Designing a nanobody against an SHSP domain protein

The target is a protein from the archaeal family Sulfolobaceae that contains a small heat shock protein (SHSP) domain. The sequence used may cover only one domain.

Target sequence: MITMPAFKDLYEMIRQLMDEEEEEIENTINEAEKEIEGMIPLYTRYEEGGSLYYIIDVPFINYSTVYVKIEKNHLDFSCQDKKQRKYTLRIKIPEKYQNYDVKVINRKGFVKIVLSKT

Starting nanobody: EVQLVESGGGLVQPGGSLRLSCAASGFTINLYSMAWFRQAPGKEREGVSGINKARGSTYYADSVKGRFTISSDNAKNTVYLQMNSLRPEDTAVYYCARSESFTNRLLDESKYDYWGKGTLVTVSS

Predicted complex (target, then binder):
Amino acid sequence: MITMPAFKDLYEMIRQLMDEEEEEIENTINEAEKEIEGMIPLYTRYEEGGSLYYIIDVPFINYSTVYVKIEKNHLDFSCQDKKQRKYTLRIKIPEKYQNYDVKVINRKGFVKIVLSKT
Amino acid sequence: EVQLVESGGGLVQPGGSLRLSCAASGFTINLYSMAWFRQAPGKEREGVSGINKARGSTYYADSVKGRFTISSDNAKNTVYLQMNSLRPEDTAVYYCARSESFTNRLLDESKYDYWGKGTLVTVSS
């Protein structure tokens, strides 16, 4: 027997379903963009010493093609490798870090992005 | 090797205009915040204007707001400072600087790790 939630529980349920639907729509858009705009690279995220780090793995990266754009709550990364394959990545920036300084560090086979206190 | 070469300085009358250029080599300006600083004789160097293209933001010292415009051209790897309505107090050596990265403190001298040799701007009758 299915029991109906209270009004507050129903509101939270609807809100969760709306959030899940929004996420599914974004995932579908991202998959379509992958075929048009290139591949999504593997990456790792970690915090250390009050800073947020992203390690973006792009084998044979062409560093002259690295592009970073910072919106209010997102970071857009793109590059090409030496075979001119496109890589794109959109990262949501947690609220704590949205006004931090951003350093882009090129390394052999990966790009390190560091968000650190201004 | 990272280099910043300023040009476009000179002698100009009050009310006149100059456009300074900062040609960058050894790095791509679109991955860093860039700024102009100036130092008048006998004074400490001060921030004039900065640009953070990743965030689409610019900043100006109060003394130059509305008169100076910072811009950049990624294809030429060059940063510009358009200086209008020049005053005698704008007389200084103007320096181009590159930050460590995309800093939000665009006029904070401590955020800049590479500096040009400067170009002299003289505003005099």

The site on the target spans two stretches of strand, Y67 to I70 and Y100 to V104, along with nearby residues including S64, V66, Q98, N99 and T118. Numbering is sequential along each chain and follows no antibody convention. Each step edits the parent, meaning the best binder so far. Every structure here is computed, and every gain, loss or lack of change is likewise an estimate rather than a measurement.

1. What happens with L31→I in CDR1, plus E100→D and F102→L in CDR3? Binder L31 rests against target V66, and binder E100 forms a salt bridge with target K103. Binder F102 touches target V102 and V104 and shares a backbone hydrogen bond with the former. Result: The combination is predicted to be advantageous and becomes the parent. Binder I31 reaches target V66, V68 and V104, while L102 keeps the backbone bond and D100 loses the salt bridge. Broader hydrophobic contact at position 31 may outweigh the losses, though no edit can be credited alone.

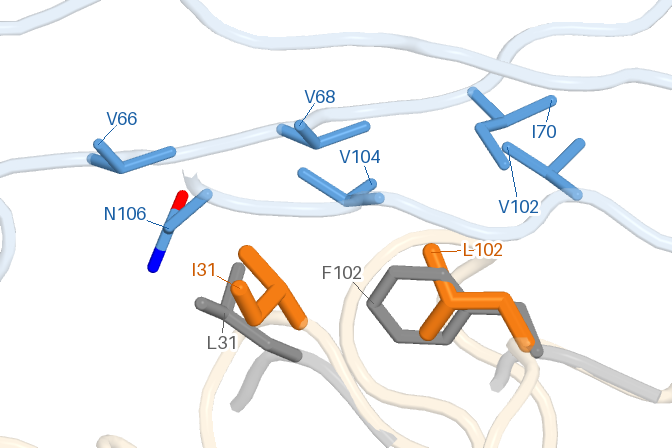
F102→L and L31→I near target V66, V68, V102 and V104, with old side chains gray, new ones orange and target residues blue. Throughout, dashed lines are the polar contacts of just the one model drawn; the text follows the consensus of the predictions, so the two can differ.

2. How does the binder respond to A54→G in CDR2, with D100→E and S101→I? Its A54 lies against target V68 and I70 and bonds to I70 backbone to backbone. Binder D100 grazes target K103, which binder S101 contacts more fully. Result: These edits are predicted to be severely damaging and are dropped. No reliable binding arrangement emerges, so there are no contacts to show which edit is responsible.

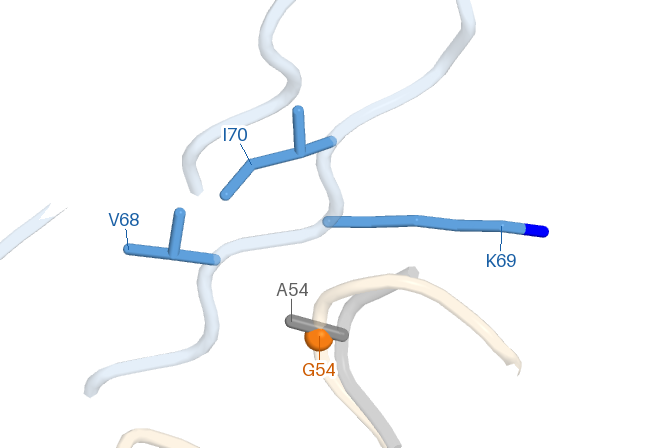
A54→G beside target V68, K69 and I70.

3. What about T28→R, Y32→L and A54→L? Binder T28 touches target S64, Y32 brushes target V104, and A54 sits against target V68 and I70. Result: The set is predicted to be highly damaging, and the parent stays. The binder cannot be placed with confidence. Leucine may be too bulky at position 54, where the two backbones meet, but the other edits could also contribute.

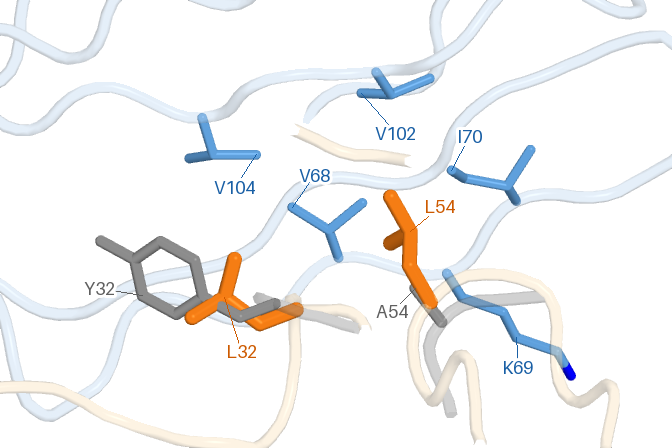
A54→L and Y32→L with target V68, I70, V102 and V104.

4. What follows from I31→M and A54→Q? Binder I31 covers target V66, V68 and V104, and binder A54 holds its backbone bond to target I70. Result: This pair is predicted to be strongly damaging and is discarded. The complex is too uncertain to interpret, although a second setback involving a larger residue at 54 fits the idea that space there is limited.

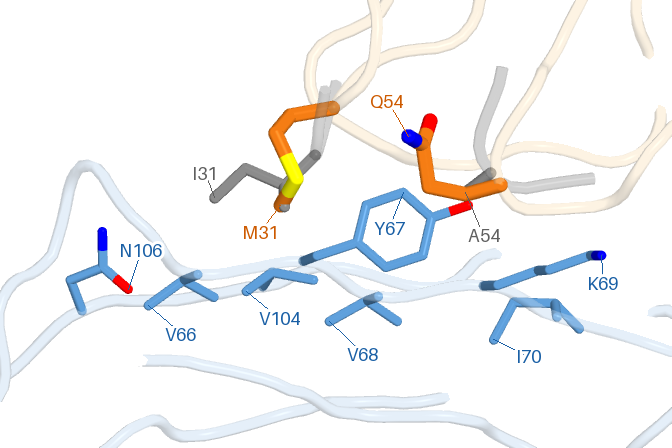
I31→M and A54→Q among target V66, V68, I70 and V104.

5. Do the conservative edits I29→L and S101→T matter? Binder I29 has no lasting contact with the target, while S101 leans on target K103. Result: Together they are predicted to be advantageous, and both are carried forward. Binder L29 still makes no steady contact, and T101 now lies against target D101. Threonine's extra methyl group may improve the local fit, or leucine may help shape CDR1.

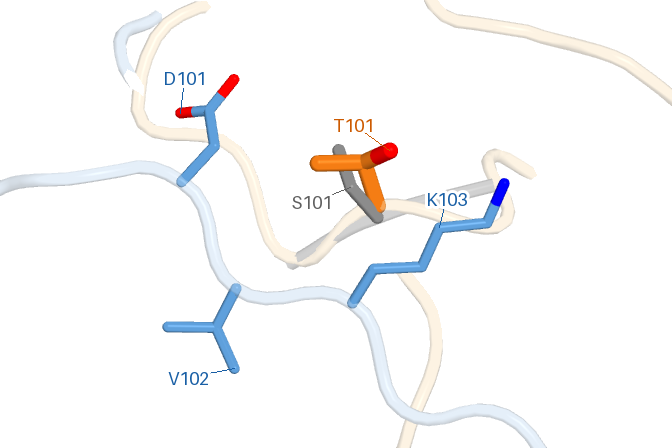
S101→T next to target D101, V102 and K103.

6. Where do N30→G, D100→N and K111→P lead? Binder N30 touches target Y67 and hydrogen-bonds to the backbone of target V68. Binder D100 skims target V102 to V104, and K111 forms a salt bridge with target D101. Result: The trio is predicted to be very damaging and is set aside, with no dependable model of the complex. Glycine cannot supply a side-chain hydrogen bond, nor proline a salt bridge, so either loss is a plausible cause.

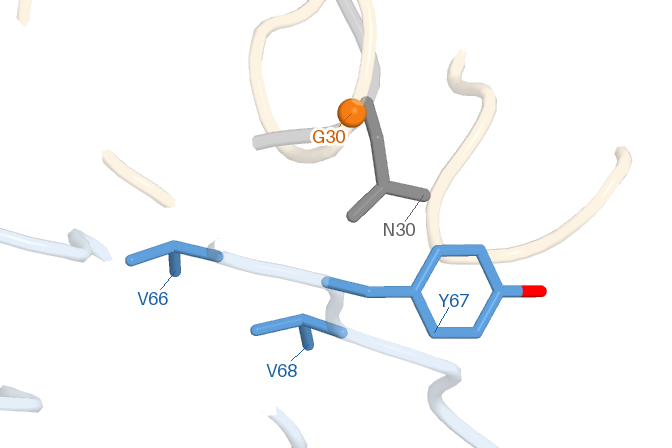
N30→G alongside target V66, Y67 and V68.

7. What if K53→T accompanies A54→G? Binder K53 has no regular partner on the target, whereas A54 contacts target V68 and I70 and bonds to the latter's backbone. Result: The pair is predicted to be advantageous and gives the new parent. Binder G54 keeps the backbone bond, T53 remains without steady contact, and R55 gains a hydrogen bond to the backbone of target Q98. Smaller residues may let CDR2 settle more comfortably. Since glycine is acceptable here, the damage in step 2 probably depends on its companion edits or its different parent.

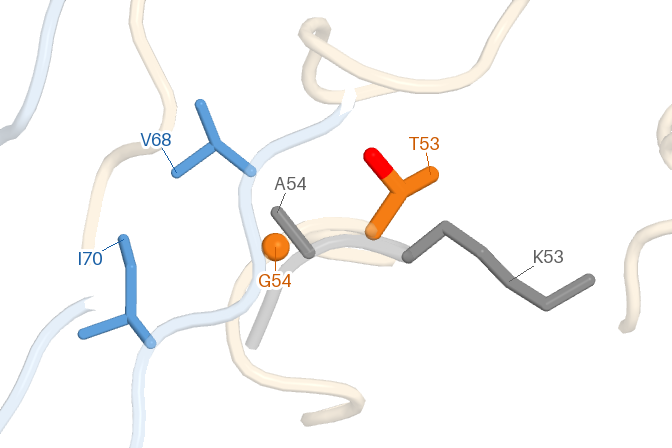
A54→G and K53→T with target V68 and I70.

8. How do T28→N and I31→E fare? Binder T28 only grazes target S64, while I31 nestles among target V66, V68 and V104. Result: They are predicted to be severely damaging, and neither is kept. No trustworthy placement is found. A likely reason is the cost of burying a charged glutamate among valines, though the edit at 28 is not tested separately.

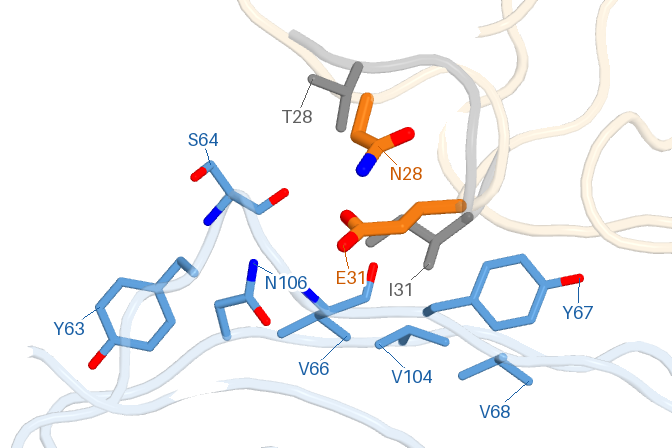
I31→E and T28→N near target S64, V66, V68 and V104.

9. What should we expect of T101→V and L106→P? Binder T101 contacts target D101, and binder L106 has no consistent contact. Result: The change is predicted to be highly damaging, so the parent stands. Binder V101 touches target D101 and K103, but I31 loses target V68, L102 loses target I70, and R105 no longer rests on target T118. Such scattered losses suggest that proline's rigidity, or the missing threonine hydroxyl, alters CDR3 and shifts the binder.

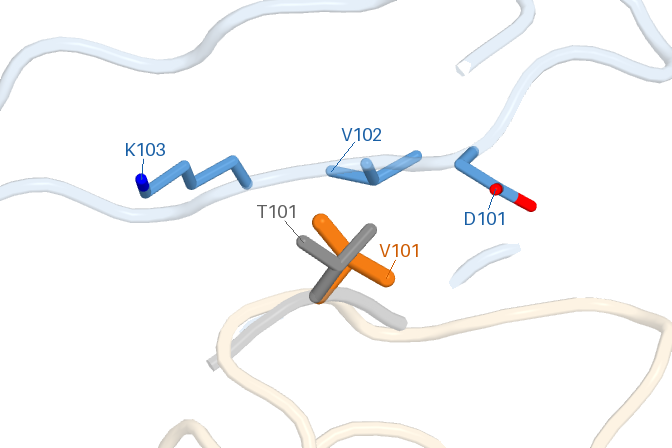
T101→V beside target D101, V102 and K103.

10. Do T53→D, D100→N and L106→A make a difference? Of these binder residues, only D100 regularly meets the target, lightly at K103. Result: The edits are predicted to be strongly damaging and are not retained. Binder D53 brushes target Y67, and N100 brushes target K103 and V104. Meanwhile binder R55 loses its bond to target Q98, and target D101 loses both its packing with binder T101 and its bond to binder N104. Peripheral residues may therefore help position those that make the contacts.

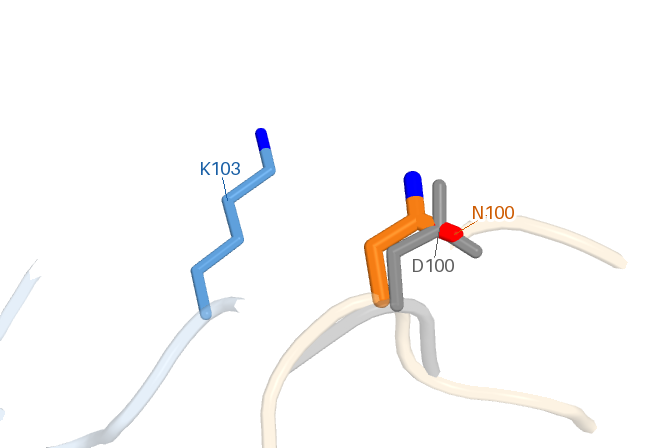
D100→N with target K103.

11. What comes of N104→G and K111→R? Binder N104 hydrogen-bonds to the backbone of target N99 and, through its own backbone, to target D101. Binder K111 pairs with the charge of that same aspartate. Result: This variant is predicted to be very damaging, leaving the parent in place. Binder R111 keeps the salt bridge, but G104 makes no steady contact. Binder N30 gains contacts with target Y63 and S64, while I31 loses target V68 and R55 loses its bonds to target Q98 and Y100. Removing the asparagine may release an anchor and let the binder slide.

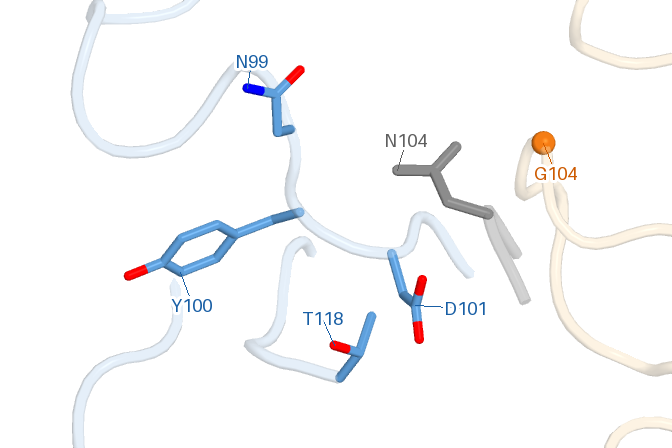
N104→G near target N99, Y100, D101 and T118.

12. And what of D100→F with N104→Q? Binder D100 just reaches target K103, and N104 bonds to target N99 and D101. Result: The pair is predicted to be severely damaging and is dropped. The binder's position is left unresolved. Glutamine's extra carbon could misplace the amide, or phenylalanine could disturb the loop, but no contacts are available to decide.

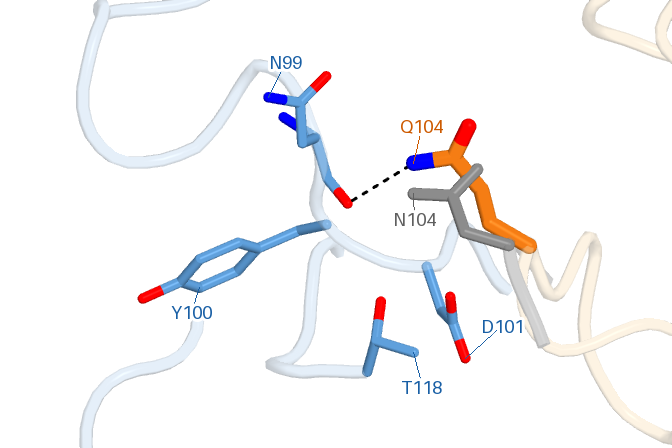
N104→Q among target N99, Y100, D101 and T118.

13. What is the effect of T28→P and I31→L? Binder T28 has a glancing contact with target S64, and I31 lies on target V66, V68 and V104. Result: The edits are predicted to be tolerated, with essentially no change, and the parent is retained. Binder L31 reaches the same valines, while P28 has no stable contact. Binder N30 moves its hydrogen bond from target V66 to V68, T101 shifts from target D101 to K103, and N104 loses its bond to target N99. Either leucine or isoleucine appears to suit this patch, so the wider contact in step 1 is not unique to isoleucine.

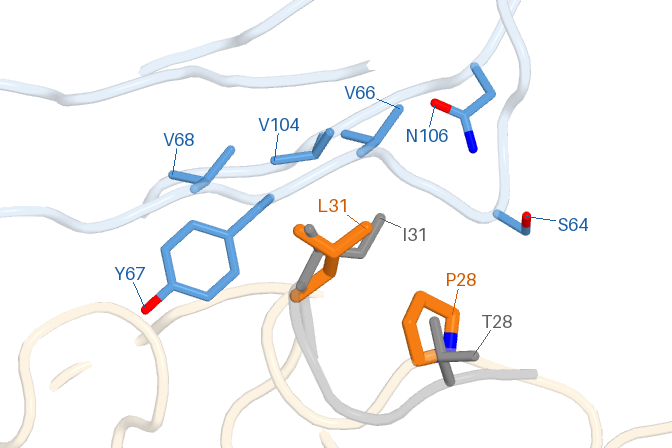
I31→L and T28→P beside target S64, V66, V68 and V104.

14. How do D100→Q and K111→Y play out? Binder D100 skims target K103, and K111 makes the salt bridge to target D101. Result: They are predicted to be highly damaging and are left behind. Binder Q100 contacts target K103 more fully, but Y111 offers target D101 only a hydrogen bond, and N104 loses its bonds to target N99 and D101. Replacing a charged partner with a neutral one may loosen this polar network, although the edit at 100 could also be responsible.

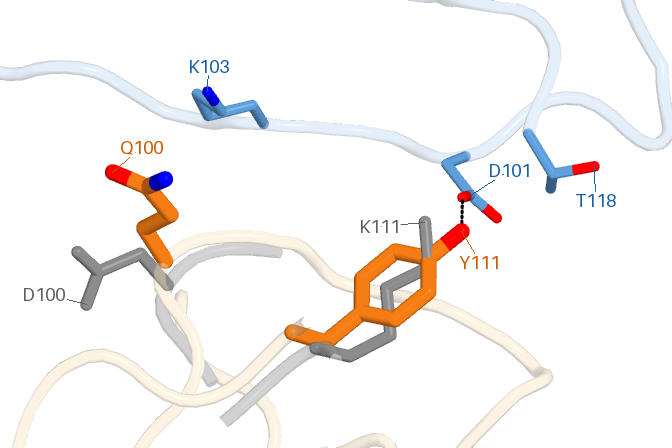
D100→Q and K111→Y with target D101, K103 and T118.

15. What do I31→Y, N104→G and R105→D do? Binder I31 sits on the target's valine patch, and N104 bonds to target N99 and D101. Binder R105 lies along target T118 and hydrogen-bonds to its backbone. Result: The combination is predicted to be strongly damaging and is not adopted. No convincing complex emerges. Tyrosine may crowd the valines while the other edits remove polar anchors, but these effects cannot be separated.

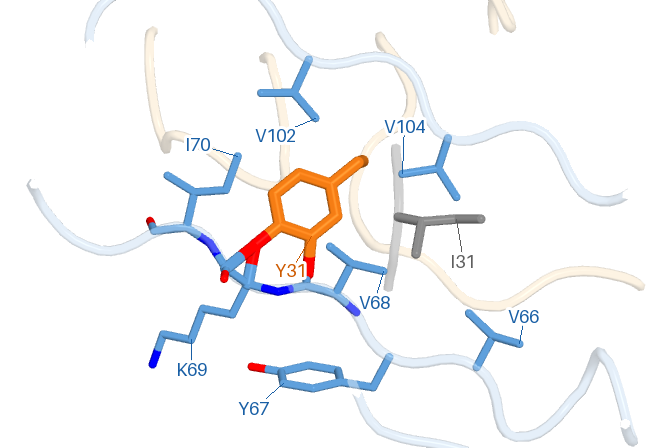
I31→Y near target V66, V68, I70, V102 and V104.

The best design overall comes from step 7 and carries I29→L, L31→I, K53→T, A54→G, E100→D, S101→T and F102→L. Together these edits are predicted to be highly advantageous relative to the start, though confidence in the modelled interface is only moderate.

Final nanobody: EVQLVESGGGLVQPGGSLRLSCAASGFTLNIYSMAWFRQAPGKEREGVSGINTGRGSTYYADSVKGRFTISSDNAKNTVYLQMNSLRPEDTAVYYCARSDTLTNRLLDESKYDYWGKGTLVTVSS

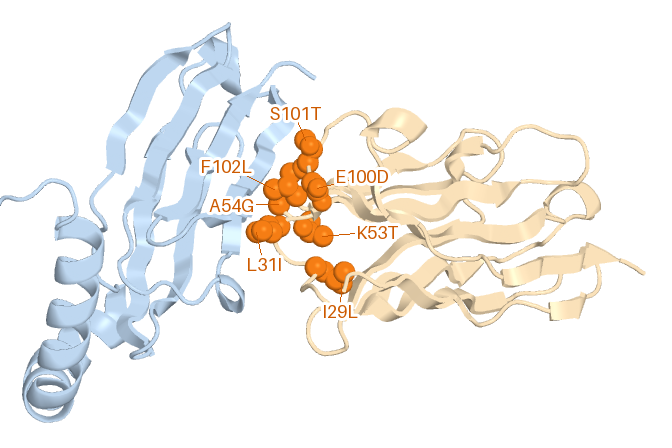
The whole final complex, with the target pale blue, the binder pale orange and side chains that differ from the start as orange spheres.

So what does this target want from a binder? The predictions favor a medium-sized aliphatic side chain, isoleucine or leucine, at binder position 31 against target V66, V68 and V104. They favor backbone hydrogen bonds from a small residue at binder 54 to target I70, and from the hydrophobic binder L102 to target V102. Around target D101, they favor a polar network of binder T101, T103, N104 and a positively charged K111. Binder N30, R55 and R105 complete the interface by bonding to the target's backbone.

The things to avoid are inferred from combined edits: charge or an aromatic ring at binder 31, bulk at 54, replacement of N104, loss of the positive charge at 111, and proline at 106. Binder D100 also seems worth keeping despite its light contact, since every variant that replaces it is predicted to fare much worse.